# Editing a nanobody against a DUF1311 protein

The target is a DUF1311 domain-containing protein from Pseudomonas fluorescens.

Target sequence: MHGRLYLSALLLAGPALASEPSRYSYDEAPTDGYMYAVRYQQAKLACESLPDDLEADYAKAMRLTKEASPKFERTYAKGLTANIRWRKPATSEDQQQECEQSQHALRVTVNLARQWFPGGW

Starting nanobody, numbered sequentially along its chain: QVQLVESGGGLVQPGGSLRLSCVDSRSIVSRSEANWYRQAPGKERELVAALTPSGGTFYADSVKGRFTISRDNAKNTVYLQMRDLKPEDTAVYYCNLLDYDGLRWSPWGQGTQVTVSS

Computed backbone of the complex, before any changes:
């Protein structure tokens, strides 16, 4: 039920002509990309490197969501340029815990995109 | 050490309602991403709902239309209102915050158990 609704909305909401009211619109997909950009930047700062598969999955999730929502794309771009202050954890143990939690947050975000866009995986 | 404290869980029949609370002793809720996760036995922790500082909300498909995330900045509290509960909602529920000042995740709290059974 839920996946069929989103697939139908995506198919009906072609990129250039999808300006219909929110009935089948992007109201059901993530429309605030600022959070997604902040999570990604935070993960890059907290970790020395992110696993390649997580990087690829997150990039795909962002692409699919941008295609579904022009508002998401604008706010994502704004989030990438946000002047957000990073404060490095005091110990390497604390930094590793921060990195693990940030990777978890990225995986959770990817899982949301899998739920919203099952045909794109 | 600073901790989030989750509360409001319990045993409820299918179709019932609960409101979860997540209290942070710091005054950071208004500038943070607020998140509710759940973890059922044998499963990975999954995002249930999120609320941005600007008021944007996100929900997992399985809870959309039934759950509502909100916050009360004056009380440093994040809520998850759960309606029409189902057995598959049975899990330990956790909240956490990403503080946009310093980009730090809160430590995980103990969580609050929600059990939906007849």
């Amino acid at each position: 039920m839920h996946g069929r609704l989103y697939l139908s909305a995506l198919l009906l909401a072609g990129p250039a002509l999808a300006s219909e009211p929110s009935r089948y619109s992007y109201d059901e997909a993530p429309t605030d990309g600022y959070m997604y950009a902040v999570r990604y930047q935070q993960a890059k700062l907290a970790c020395e490197s992110l696993p390649d598969d997580l990087e690829a999955d997150y990039a795909k999730a962002m692409r699919l969501t941008k295609e579904a929502s022009p508002k998401f794309e604008r706010t994502y771009a704004k989030g990438l340029t946000a002047n957000i202050r990073w404060r490095k954890p005091a110990t390497s143990e604390d930094q590793q815990q921060e990195c693990e939690q940030s990777q978890h947050a990225l995986r959770v975000t990817v899982n949301l995109a899998r739920q919203w866009f099952p045909g794109g995986w | 050490q600073v901790q989030l404290v989750e509360s409001g869980g319990g045993l409820v029949q299918p179709g019932g309602s609960l409101r979860l609370s997540c209290v942070d002793s710091r005054s950071i809720v208004s500038r943070s991403e607020a998140n509710w996760y759940r973890q059922a036995p044998g499963k990975e922790r999954e995002l249930v709902a999120a609320l941005t500082p600007s008021g944007g909300t996100f929900y997992a498909d399985s809870v959309k239309g039934r759950f509502t995330i909100s916050r009360d900045n004056a009380k440093n509290t994040v809520y998850l209102q759960m309606r029409d509960l189902k057995p598959e909602d049975t899990a330990v529920y956790y909240c956490n915050l990403l503080d946009y000042d310093g980009l730090r995740w809160s430590p995980w709290g103990q969580g609050t158990q929600v059990t939906v059974s007849s």

Every structure and binding verdict here is computed rather than measured.

## Candidate 1

Q: What do E33V, N35Q and G102W do to the starting design?

A: They are predicted to impair binding severely. In the binder's CDR1, E33 forms a salt bridge and N35 a hydrogen bond with target R39, while CDR3's G102 pairs backbones with target R85 and R87. Valine removes the charge and tryptophan may crowd the loop, but the model cannot place this candidate reliably.

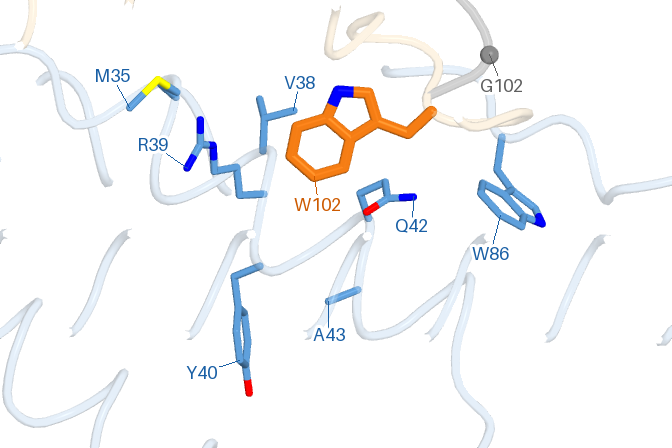
G102W overlaid on the earlier pose near target R39, Q42 and W86, with the old side chain gray, the new orange and target residues blue. The close-ups each come from a single predicted structure, whose polar contacts are dashed; the description keeps to bonds found in a majority of the models.

## Candidate 2

Q: How do E33G, Y100R and R104I fare?

A: The modelled interface deteriorates sharply, leaving no trustworthy pose. Glycine cannot form the salt bridge to target R39, and arginine replaces a CDR3 ring resting against target Y34 and V38. Isoleucine lacks the side-chain donors of binder R104, which hydrogen-bonds to target R87's backbone.

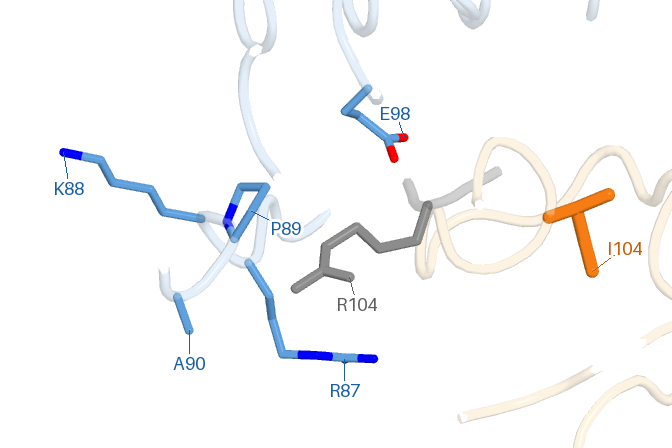
R104I overlaid on the earlier pose beside target R87, P89 and E98.

## Candidate 3

Q: What happens with G102D and L103P in CDR3?

A: Binding becomes far less likely, by the model, and the placement is uncertain. Binder L103 nestles against target Q42, I84 and W86, with a backbone hydrogen bond to Q42. Proline has no backbone NH and aspartate is less flexible than glycine, so both may distort the loop.

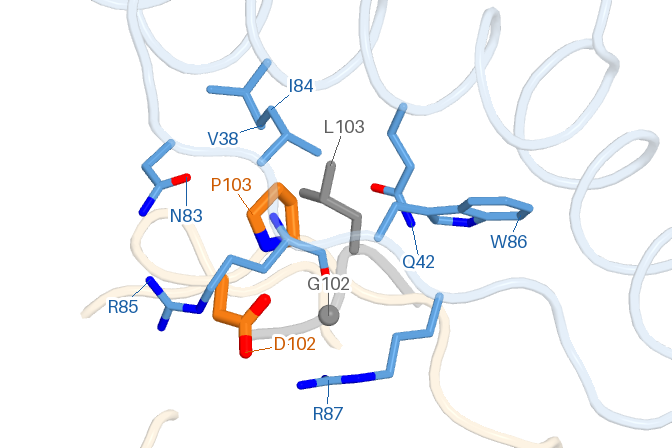
L103P and G102D near target Q42, I84, R85 and W86.

## Candidate 4

Q: What is the effect of Y59F with Y100K?

A: The pair is predicted to be very harmful, yielding no dependable pose. CDR2's Y59 only grazes target L112, so suspicion falls more on lysine, whose charged tip seems ill suited to target Y34 and V38.

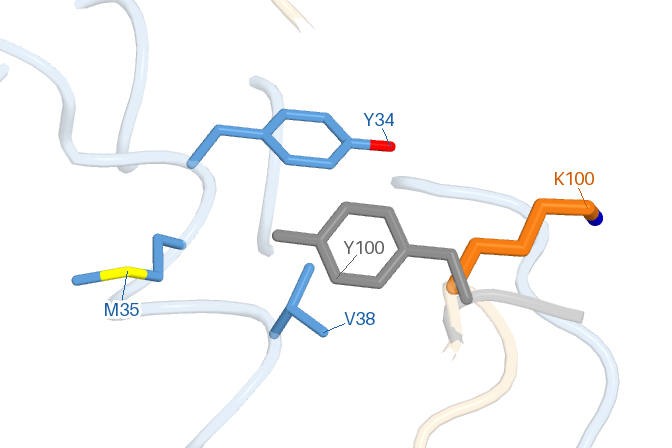
Y100K overlaid on the earlier pose beside target Y34, M35 and V38.

## Candidate 5

Q: How does the model judge Y59S with Y100D?

A: It finds binding much less likely and settles on no clear arrangement. Both binder rings give way to short polar groups, and aspartate probably cannot cover target Y34 and V38 as tyrosine does.

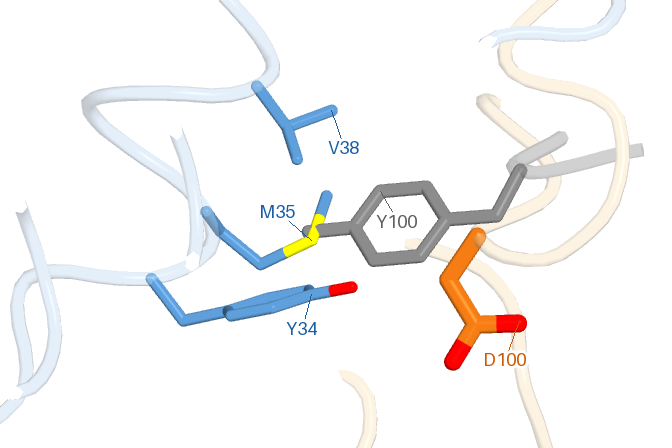
Y100D beside target Y34, M35 and V38.

## Candidate 6

Q: What follows from D101E, L103S and W105S?

A: Predicted binding is greatly impaired, and the pose is unresolved. Glutamate lengthens the binder's salt-bridge partner for target R87. The serines remove leucine's hydrophobic bulk and a tryptophan that hydrogen-bonds to target Q42 and lies along target E98, Q101, S102 and A105.

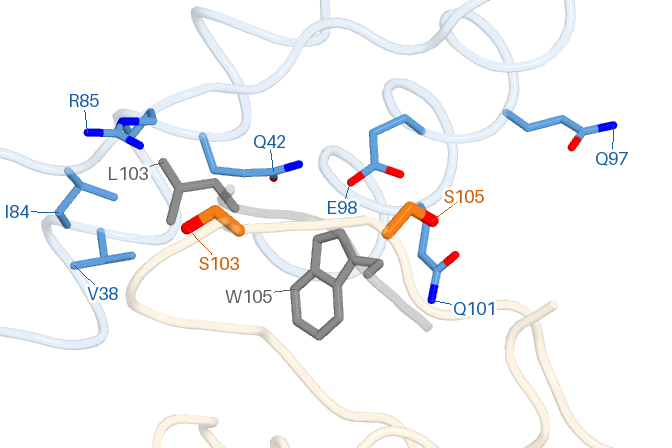
W105S and L103S overlaid on the earlier pose near target Q42, I84, E98 and Q101.

## Candidate 7

Q: Where do Y59T, N96F and Y100D lead?

A: To a much poorer modelled interface, with no reliable placement. Binder Y59 and N96 merely brush target L112 and Q101, respectively. Losing the binder's ring against target Y34 and V38 is a plausible cause, though it is not tested alone.

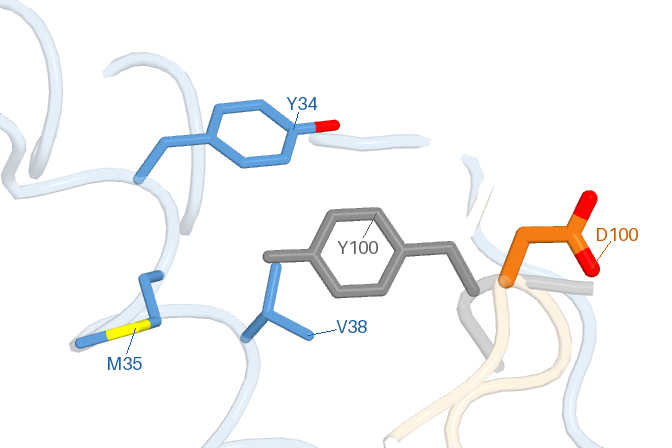
Y100D overlaid on the earlier pose near target Y34, M35 and V38.

## Candidate 8

Q: What about Y100M with R104T?

A: These edits are predicted to be strongly harmful, and the binder's position is unclear. Methionine is hydrophobic but offers target Y34 no flat ring. Threonine is probably too short to reproduce arginine's contacts with target R87 and P89.

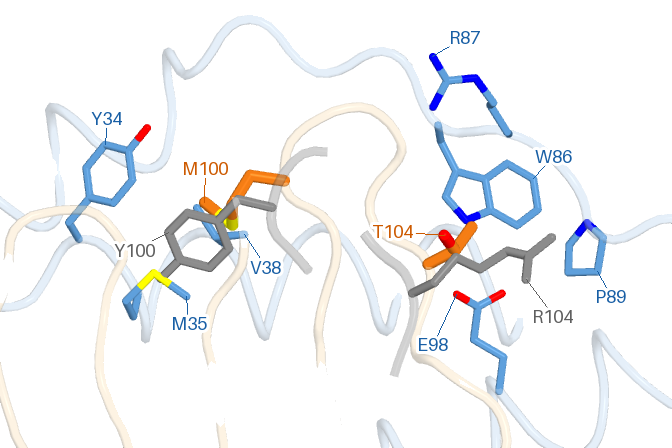
Y100M and R104T with target Y34, V38, R87 and P89.

## Candidate 9

Q: How do L98I, G102K and R104N affect CDR3?

A: The candidate is far less likely to bind, by the model, and has no convincing pose. Isoleucine reshapes a side chain touching target Q42, lysine adds positive charge near target R85 and R87, and asparagine shortens the reach toward target P89. Any could contribute.

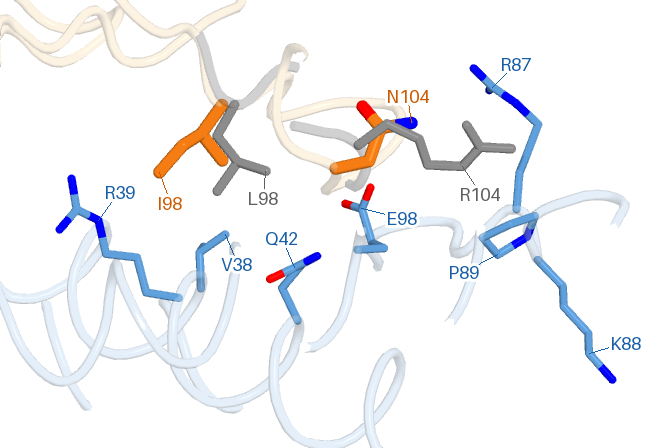
R104N and L98I overlaid on the earlier pose near target Q42, R87 and P89.

## Candidate 10

Q: What comes of F58Y and D101E?

A: They are predicted to impair binding, and the pose moves. In CDR2, Y58 keeps phenylalanine's contact with target M35 but loses target P30. Binder E101 keeps its charge, yet loses the salt bridge and backbone hydrogen bond to target R87. Even conservative edits can apparently disturb the fit.

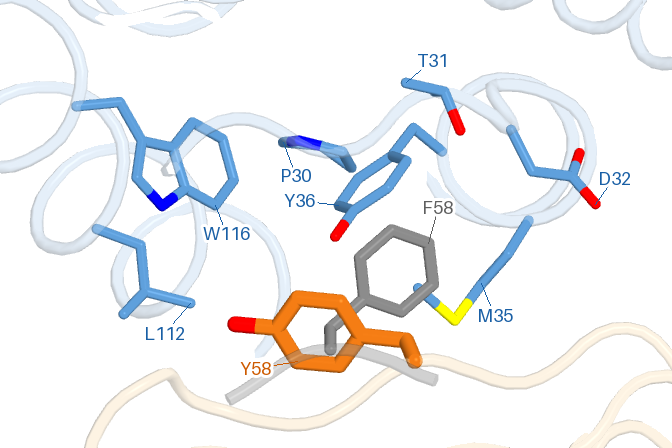
F58Y among target P30, M35, L112 and W116.

## Candidate 11

Q: What does pairing E33R with L103Y do?

A: The modelled interface deteriorates badly, with no credible pose. Arginine would face the like charge of target R39, and tyrosine may fit leucine's place beside target I84 and W86 poorly. The starting sequence remains the working design.

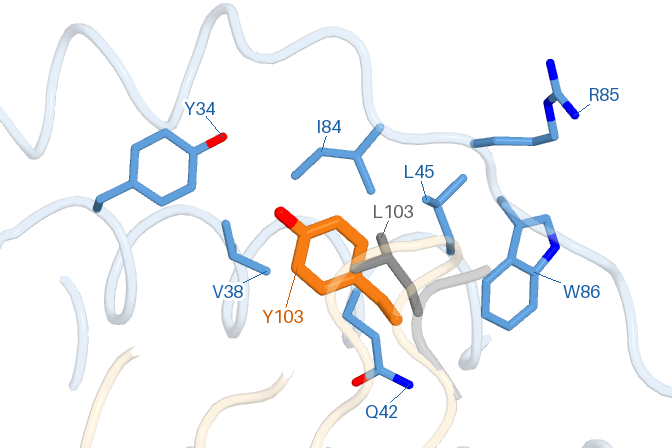
L103Y overlaid on the earlier pose among target Q42, I84 and W86.

## Candidate 12

Q: How do G56S and D101G fare?

A: They are predicted to improve binding greatly, and this becomes the working design. CDR2's S56 hydrogen-bonds to target D32, where glycine had no lasting contact. Binder G101 only skims target R85 and R87, giving up the salt bridge, while binder R104 gains contact with target W86. The new hydrogen bond, a freer loop or both may explain the gain.

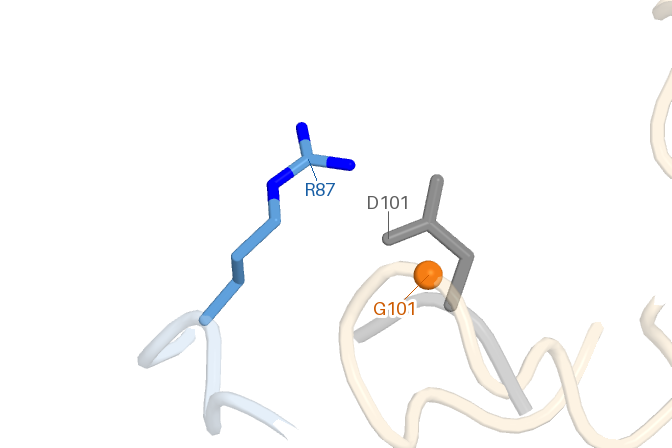
D101G beside target R87.

## Candidate 13

Q: What happens when E33R and N35W are added?

A: Binding becomes much less likely, by the model, which finds no reliable pose. Both CDR1 partners of target R39 are replaced, by a potentially repelling charge and a bulky ring. The working design stands.

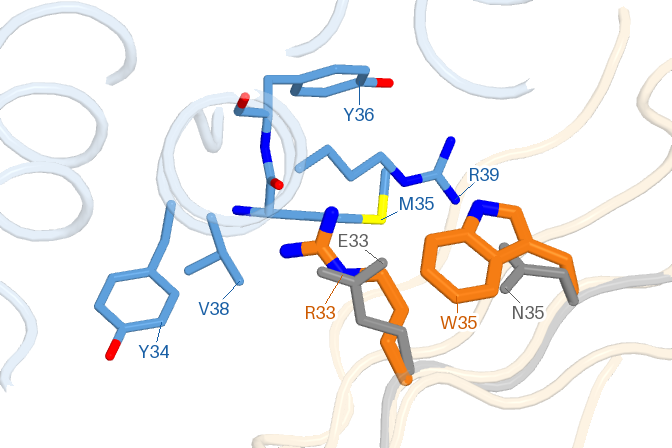
E33R and N35W overlaid on the earlier pose near target M35 and R39.

## Candidate 14

Q: What is the result of L103Y with R104T?

A: The pair is predicted to be very harmful, and the binder shifts. Its Y103 touches target V38 and I84 but loses Q42 and W86. Binder T104 touches target R87 and E98, without arginine's hydrogen bond to the former, salt bridge to the latter, or packing against target W86 and P89. These losses probably weaken CDR3's anchoring.

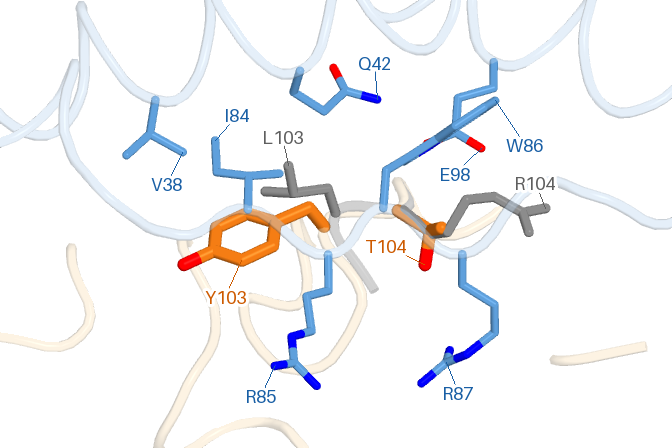
L103Y and R104T near target Q42, I84, W86, R87 and E98.

## Candidate 15

Q: What do S54D, F58E and G101L bring?

A: The modelled interface improves, and all three edits join the working design. Binder position 54, previously without lasting contact, now touches target Y34 and forms a salt bridge with target K78.

Binder F58 had come to rest on target L112 and W116. Its replacement, E58, touches target P30, M35 and L112, hydrogen-bonds to T31 and forms a salt bridge with R39. Binder L101 lies against target N83 and R85, pairing backbones with R85.

These gains seem to outweigh losses that include binder N35's hydrogen bond to target R39, though no edit can be credited alone.

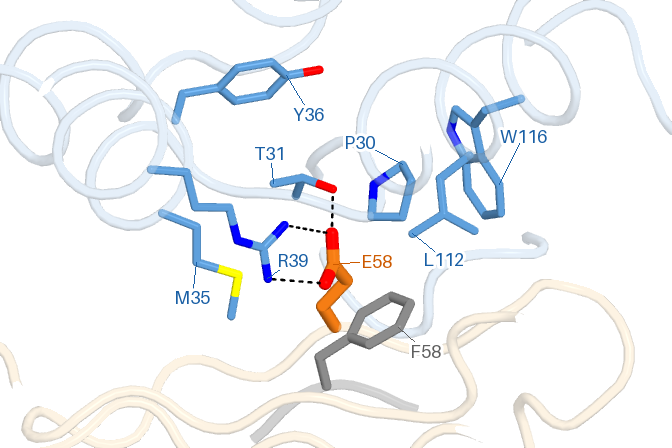
F58E among target P30, T31, M35, R39 and L112.

## Candidate 16

Q: How do E58I and W105R change things?

A: They are predicted to impair binding severely, and the pose shifts. Binder I58 touches target Y26, Y36 and L112 but loses the polar links to target T31 and R39. Binder R105 retains hydrogen bonds to target Q42 and E98 but loses target A105. Binder D54 also leaves target K78 and approaches target D32, a probably unfavorable meeting of like charges.

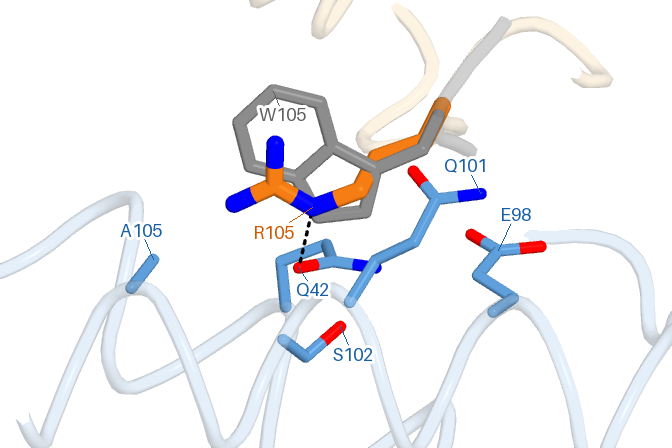
W105R near target Q42, E98, Q101 and A105.

## What the predictions favor

Candidate 15 is the best overall, with a confidently modelled interface and far better predicted binding than the start. It carries S54D, G56S, F58E and D101L.

Final sequence: QVQLVESGGGLVQPGGSLRLSCVDSRSIVSRSEANWYRQAPGKERELVAALTPDGSTEYADSVKGRFTISRDNAKNTVYLQMRDLKPEDTAVYYCNLLDYLGLRWSPWGQGTQVTVSS

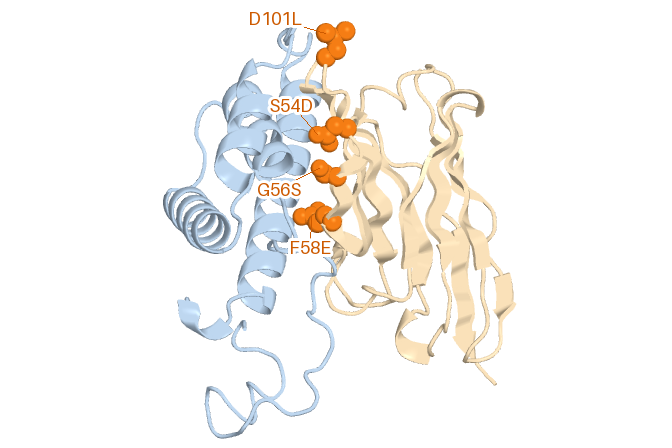
The final complex, with the target pale blue, the binder pale orange and side chains differing from the start as orange spheres.

Since edits always come in groups, single-position preferences are inferences. In CDR1 and CDR2, the predictions favor acidic E33 and E58 facing target R39, acidic D54 facing target K78, and a small hydrogen-bond donor, S56, facing target D32.

In CDR3, they favor aromatic Y100 against target Y34 and V38, flexible G102, and hydrophobic L103 against target Q42, I84 and W86. Long R104 reaches target R87 and P89, while W105 spreads its ring along target E98, Q101 and A105. Binder position 101 needs no acid, since glycine and leucine both appear in improved designs.

The predictions argue against positive charge facing target R39, stripping the binder's rings at 100 or 105, enlarging its G102, reshaping its L103 or shortening its R104.